Fitting a minibinder to an AraC-type DNA-binding domain

A surface that mixes exposed aromatic rings with serines, charged side chains and open backbone poses a double problem: a binder must cover the greasy parts without stranding polar groups away from water. The site considered here, on an AraC-type DNA-binding domain-containing protein from Eubacteriales, is such a surface.

The target sequence: MIEKTIGRMPAPGEAVTSGTGRKNSAGTYIVRKAVKYIQENYRNRLTLAVVAEQLFVSQWHLSKLINWYTGNSFSELLNQVRIEEARKLLKDPKRRVGDIAVEVGFSDSAHFCHVFKRQIGISAGEYRNRVMKGLIDEESEEV

The starting binder, 63 residues in four helices: SLKEIRELEDEASKKGDKPAAKKYFRMYTEEAQKTPEGRKYFKELEKEGNPNFIEEMAEDFNQ

Computed backbone of the complex, before any changes:
Amino acid sequence: MIEKTIGRMPAPGEAVTSGTGRKNSAGTYIVRKAVKYIQENYRNRLTLAVVAEQLFVSQWHLSKLINWYTGNSFSELLNQVRIEEARKLLKDPKRRVGDIAVEVGFSDSAHFCHVFKRQIGISAGEYRNRVMKGLIDEESEEV
Amino acid sequence: SLKEIRELEDEASKKGDKPAAKKYFRMYTEEAQKTPEGRKYFKELEKEGNPNFIEEMAEDFNQ
């Protein structure tokens, strides 16, 4: 999911048309760096302010760029990364769903369950059940 | 400080004051480049990303 978002952006230094899409190589480069930073730091409390500071841009500017180039908010991108990692941890039957939520960076298990179901289409518990029965391994190759 | 300049830019952006936001962005880039780390960062952005990086980012405020 997150890789599809990145893969649709122009490469750094690639020419883009001006005046119509507000897509330029500087903005694309910043968004790619933001996504990478999220992928490296999702377990921690991570805010738009922290990422913006690392990239030498303002919060407002970074928020605007993320939305323009990915169609997502910062929070949506962060949640996408966290949910993707949670899917991997759900393969271990010894890990409780609530502990997984905390491990991938959610402060609220109820919020995790809601976001997981919204993004994956089934609950975390049902996802685990299907993985344990071998039903998802073939399907997850398609995601 | 860099933090203070960034906060001013964000406030101007929230108010829709594009000239002020652009001014604070430029102040931020100038202040950040006063350190070796900041100079290296902006040189890398221009080299690997876009030779007009700062100007392209500044023009975002006109939209």

All structures here are modeled complexes, and all binding outcomes are predicted from them rather than measured. Each round mutates the best design so far, called the parent. Residues belong to the binder unless marked as the target's.

Round 1 sets glutamine in place of Glu37 and phenylalanine in place of Tyr41 against the parent: predicted binding is much stronger. Both lie in helix 3. Without its hydroxyl, ring 41 gives up a hydrogen bond to the backbone of target Leu55, but still packs against target Leu55 and Phe56 and adds target Tyr29. Gln37 only grazes target Phe56. Elsewhere, Tyr28 reaches target Val57, and Leu45 takes over target Ala26 and Ile30 from Phe53. Better nonpolar packing plausibly outweighs the lost bond. Both mutations carry forward.

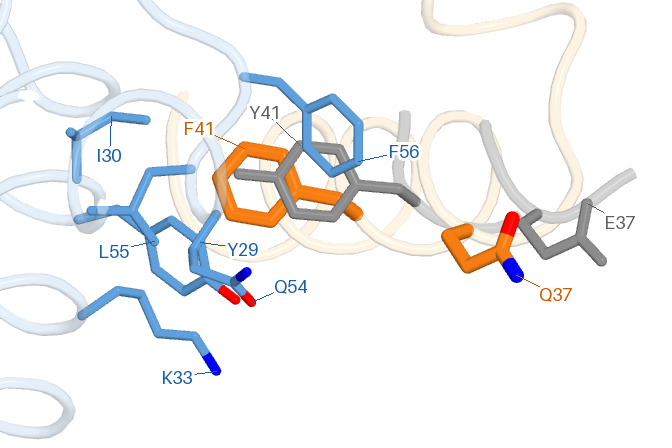
Phe41 and Gln37 near target Tyr29, Leu55 and Phe56, with old side chains gray, new ones orange and target residues blue. Here and below, any dashes link polar atoms that lie close in one sampled model; the text goes by what most predictions agree on, which may be fewer bonds.

In round 2, the change to histidine in place of Phe42 and isoleucine in place of Leu45 is predicted to hurt binding badly. In the parent, Phe42 meets target Phe56, while Leu45 covers target Ala26, Tyr29 and Ile30. The variant cannot be placed reliably, so we can only suspect that a more polar ring or an earlier branch fits this patch poorly.

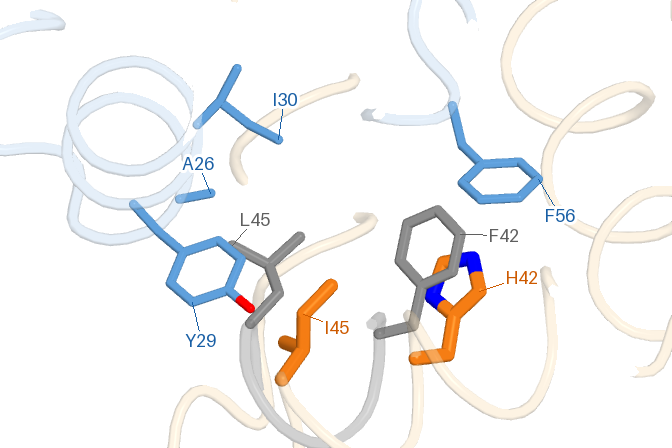
His42 and Ile45 with target Ala26, Tyr29, Ile30 and Phe56.

Carrying alanine in place of both Ser13 and Gly49, the round 3 design is probably a stronger binder than the parent. Ala13 rests on target Trp60, as serine did. Ala49 trades a backbone hydrogen bond to target Ser25 for packing against target Ser25 and Ala26. Alanine also favors helices more than either old residue, so both could contribute. This design becomes the parent.

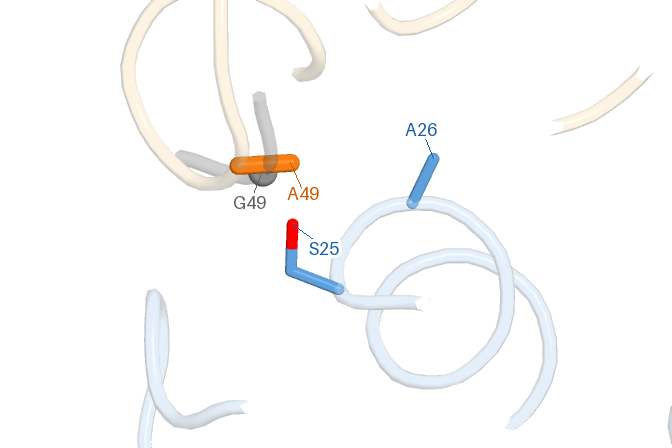
Alanine in place of Gly49, beside target Ser25 and Ala26.

Taken as a pair in round 4, tyrosine in place of Glu9 and valine in place of Phe42 appear to disfavor modeled binding strongly. No dependable pose emerges. The mutations remove a carboxylate that hydrogen-bonds to target Ser58 and a ring that meets target Phe56, and either loss could matter.

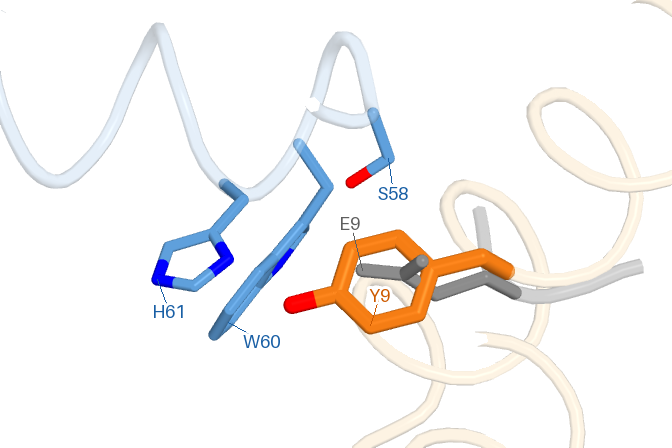
Tyr9 overlaid on the parent's pose, near target Ser58, Trp60 and His61.

Round 5 compares aspartate in place of Glu9 and glutamate in place of Ala13 with the parent: much weaker predicted binding. The binder sits differently, with these positions leaving target Ser58 and Trp60 to form salt bridges with target Lys33. Attractive new charge pairs need not repay the loss of the original arrangement.

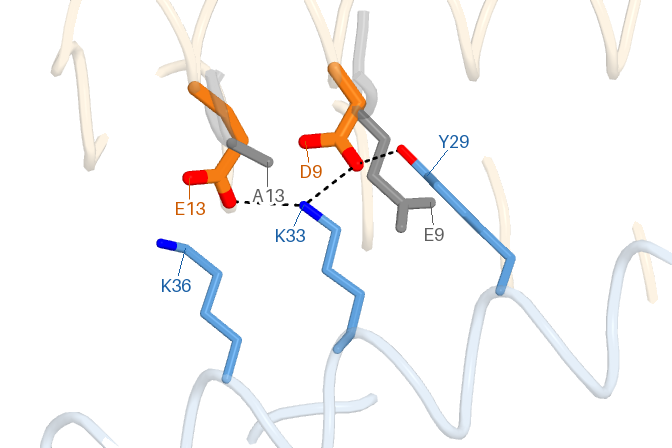
Asp9 and Glu13 near target Tyr29, Lys33 and Lys36, with the parent overlaid on the new pose.

The round 6 change, phenylalanine in place of Lys14 and tryptophan in place of Glu59, hurts predicted binding. Phe14 packs against target Trp60, which lysine only brushed, and Trp59 reaches target Arg22 from a previously unengaged position. These added contacts do not explain the decline.

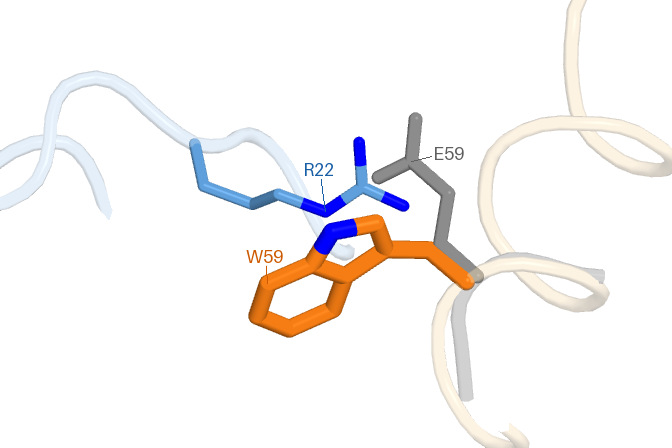
Tryptophan in place of Glu59, beside target Arg22.

With leucine in place of Glu9 and valine in place of Asp60, round 7 is expected to give a much weaker binder than the parent. Leu9 loses the hydrogen bond to target Ser58. Val60, in helix 4, loses one to target His61 and packs against target Leu65 instead of target His61 and Trp68. Hydrocarbon side chains cannot accept hydrogen bonds, which may account for the cost.

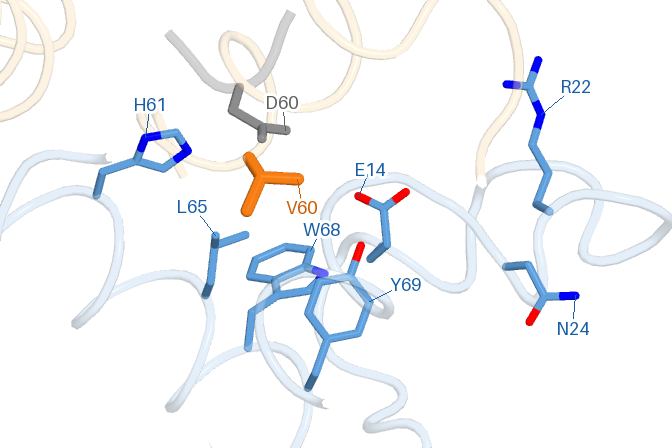
Valine in place of Asp60, near target His61, Leu65 and Trp68.

Taken together in round 8, glutamate in place of Lys3 and phenylalanine in place of Tyr28 appear to disfavor computed binding. Position 3 has no lasting target contact either way. In helix 2, Phe28 keeps target Phe56 but loses target Val57. The hydroxyl may supply useful reach here, although the charge reversal could also matter.

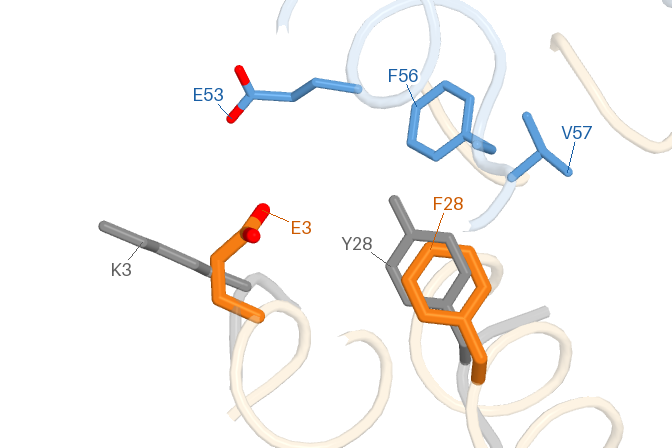
Glu3 and Phe28 with target Glu53, Phe56 and Val57.

Round 9 sets leucine in place of Asp10 and glycine in place of Ala49 against the parent: the prediction is much weaker binding. Asp10 hydrogen-bonds to target Ser58 and the backbone of target Gln59 and Trp60, where a helix begins and exposed amides typically welcome a carboxylate. Leucine loses these bonds, and neighboring helix 1 packing loosens. Gly49 also gives up alanine's packing, barely reaching target Ser25.

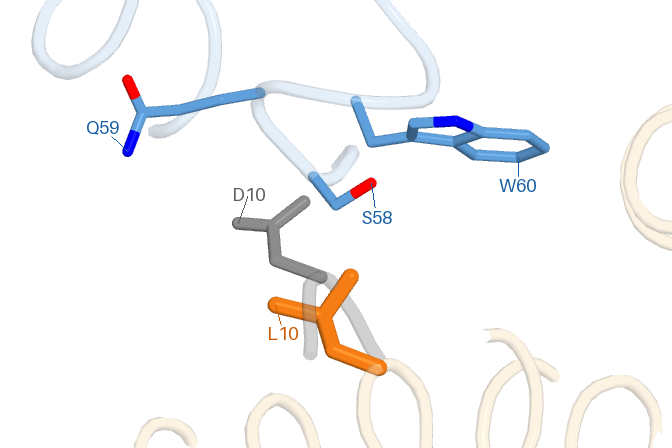
Leucine in place of Asp10, by target Ser58, Gln59 and Trp60.

In round 10, the change to asparagine in place of Arg6 and tyrosine in place of Asn50 greatly hurts predicted binding. The long Arg6 side chain lies against target Glu53 and Ser58, whereas the loop residue Asn50 only skims target Ser25. Lost reach or added bulk could be responsible, but there is no trustworthy pose to decide.

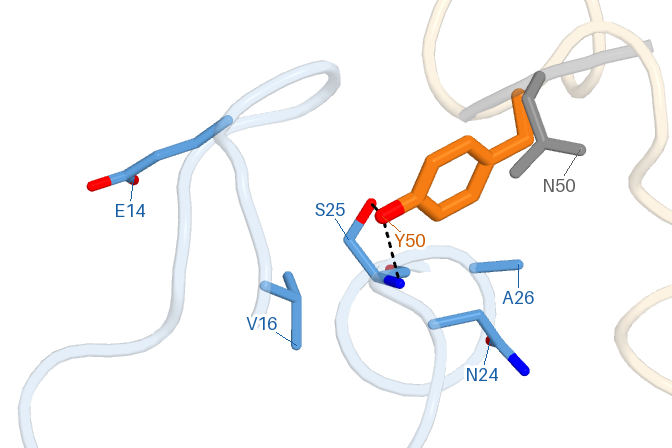
Tyrosine in place of Asn50, near target Asn24, Ser25 and Ala26.

Carrying serine in place of Asp10 and methionine in place of Glu56, the round 11 design is predicted to bind far more weakly than the parent. Its placement is uncertain. Serine probably cannot reproduce aspartate's network, and methionine cannot replace the hydrogen bond from Glu56 to the backbone of target Ala26.

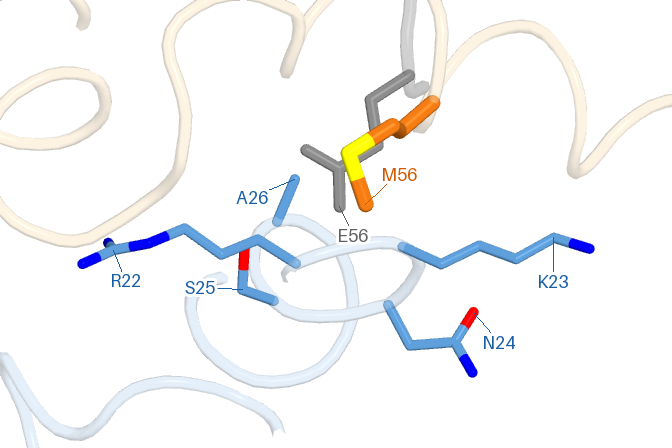
Methionine in place of Glu56, near target Arg22, Asn24 and Ala26.

Taken jointly in round 12, methionine in place of Glu56 and aspartate in place of Gln63 appear to disfavor modeled binding sharply. Met56 loses both the bond to target Ala26 and packing against target Asn24, while position 63 stays marginal. Across the interface, Asp10 lets go of target Gln59 and Tyr28 of target Val57. Glu56 may therefore help seat the whole binder, though its effect is not isolated.

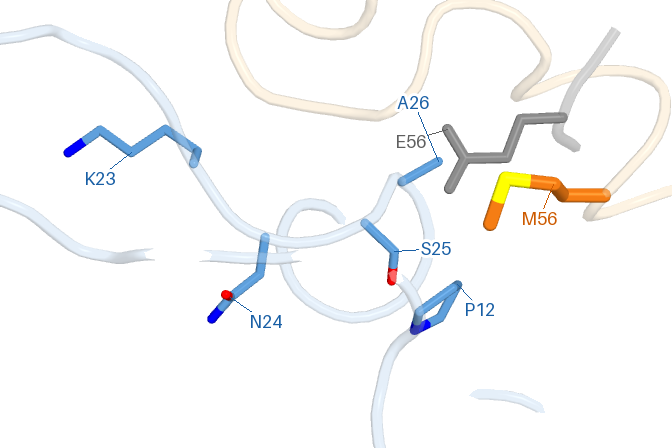
Methionine in place of Glu56, with target Lys23, Asn24, Ser25 and Ala26.

Round 13 compares glutamate in place of Arg6 and tyrosine in place of Glu9 with the parent: far weaker computed binding. With no reliable pose, repulsion between Glu6 and target Glu53 is only an inference, as is loss of the bond from position 9 to target Ser58.

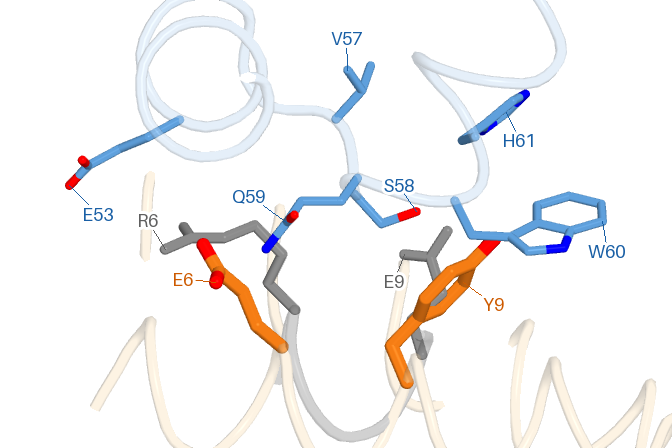
Glu6 and Tyr9 overlaid on the parent's pose, near target Glu53, Ser58 and Trp60.

The round 14 change, leucine in place of Ala32 and glutamate in place of Phe61, is predicted to hurt binding severely. The binder shifts to another pose. Position 32 leaves target Phe56 for target Ala26, and position 61, formerly against target Trp60 and His61, loses steady contact. Leucine may crowd a snug spot, and glutamate is a poor substitute for a ring among rings.

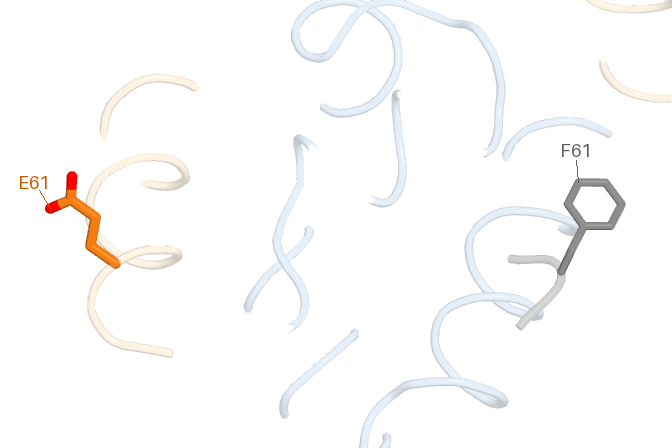
Glutamate in place of Phe61, with the parent overlaid on the new pose and no target residue close enough to draw.

With leucine in place of Arg6 and glycine in place of Glu56, the round 15 design is expected to bind much more weakly than the parent. It finds no convincing pose. Leucine may not reproduce arginine's contacts with target Glu53 and Ser58, while glycine removes the carboxylate that bonds to target Ala26 and may loosen helix 4.

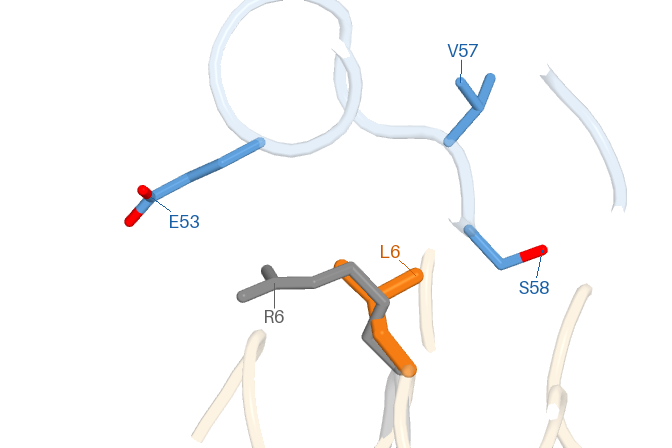
Leu6 overlaid on the parent's pose, near target Glu53, Val57 and Ser58.

Taken as a pair in round 16, tyrosine in place of Phe41 and aspartate in place of Glu59 appear to disfavor predicted binding. Position 59 remains unengaged. Tyr41 regains its hydrogen bond to the backbone of target Leu55, yet Tyr28 loses target Val57. This mirrors round 1 and suggests that the hydroxyl costs packing nearby, although aspartate's lower helix preference could contribute.

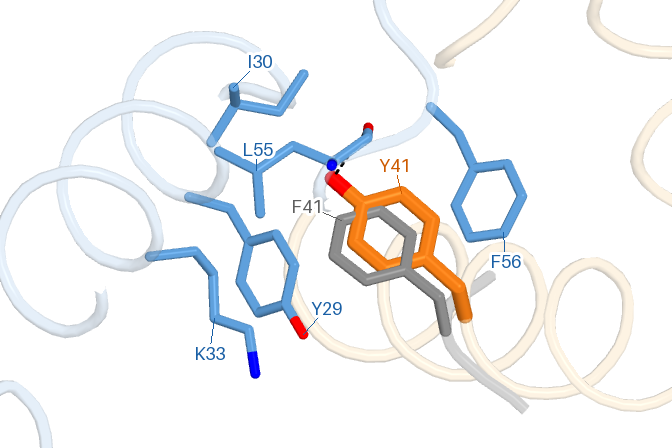
Tyrosine in place of Phe41, beside target Tyr29, Leu55 and Phe56.

The best design is that of round 3, carrying Ala13, Gln37, Phe41 and Ala49. It is predicted to bind much more strongly than the start, with a confidently modeled interface.

Its sequence: SLKEIRELEDEAAKKGDKPAAKKYFRMYTEEAQKTPQGRKFFKELEKEANPNFIEEMAEDFNQ

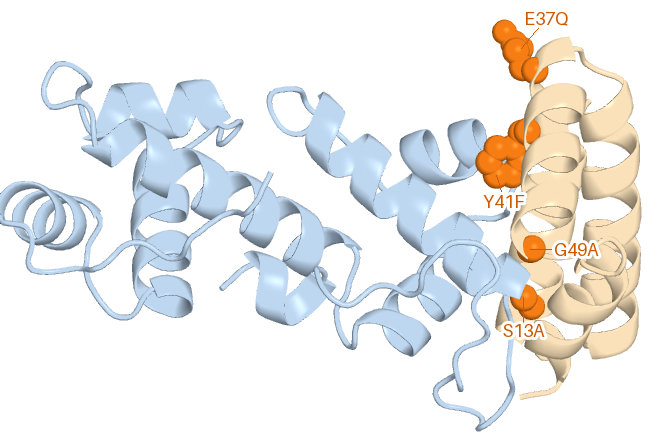
The whole final complex, with the target pale blue, the binder pale orange and side chains that differ from the start as orange spheres.

Because the mutations come in pairs, what this target wants at any single position remains an inference. The predictions favor a nonpolar center: Tyr28, small Ala32, Phe41 and Phe42 around target Phe56, with Leu45 and Met57 over target Ala26 and Ile30. They also favor aromatic Phe61 against target Trp60 and His61, and compact alanines at 13 and 49.

Around that center, they favor long Arg6 beside target Glu53 and well-placed carboxylates: Glu9 and Asp10 at target Ser58 and the adjoining backbone, Glu56 at the backbone of target Ala26, and Asp60 at target His61. They argue against making those acids hydrophobic, putting polar groups in place of the packing phenylalanines, restoring the hydroxyl at 41, or adding large rings at the rim merely to gain contacts.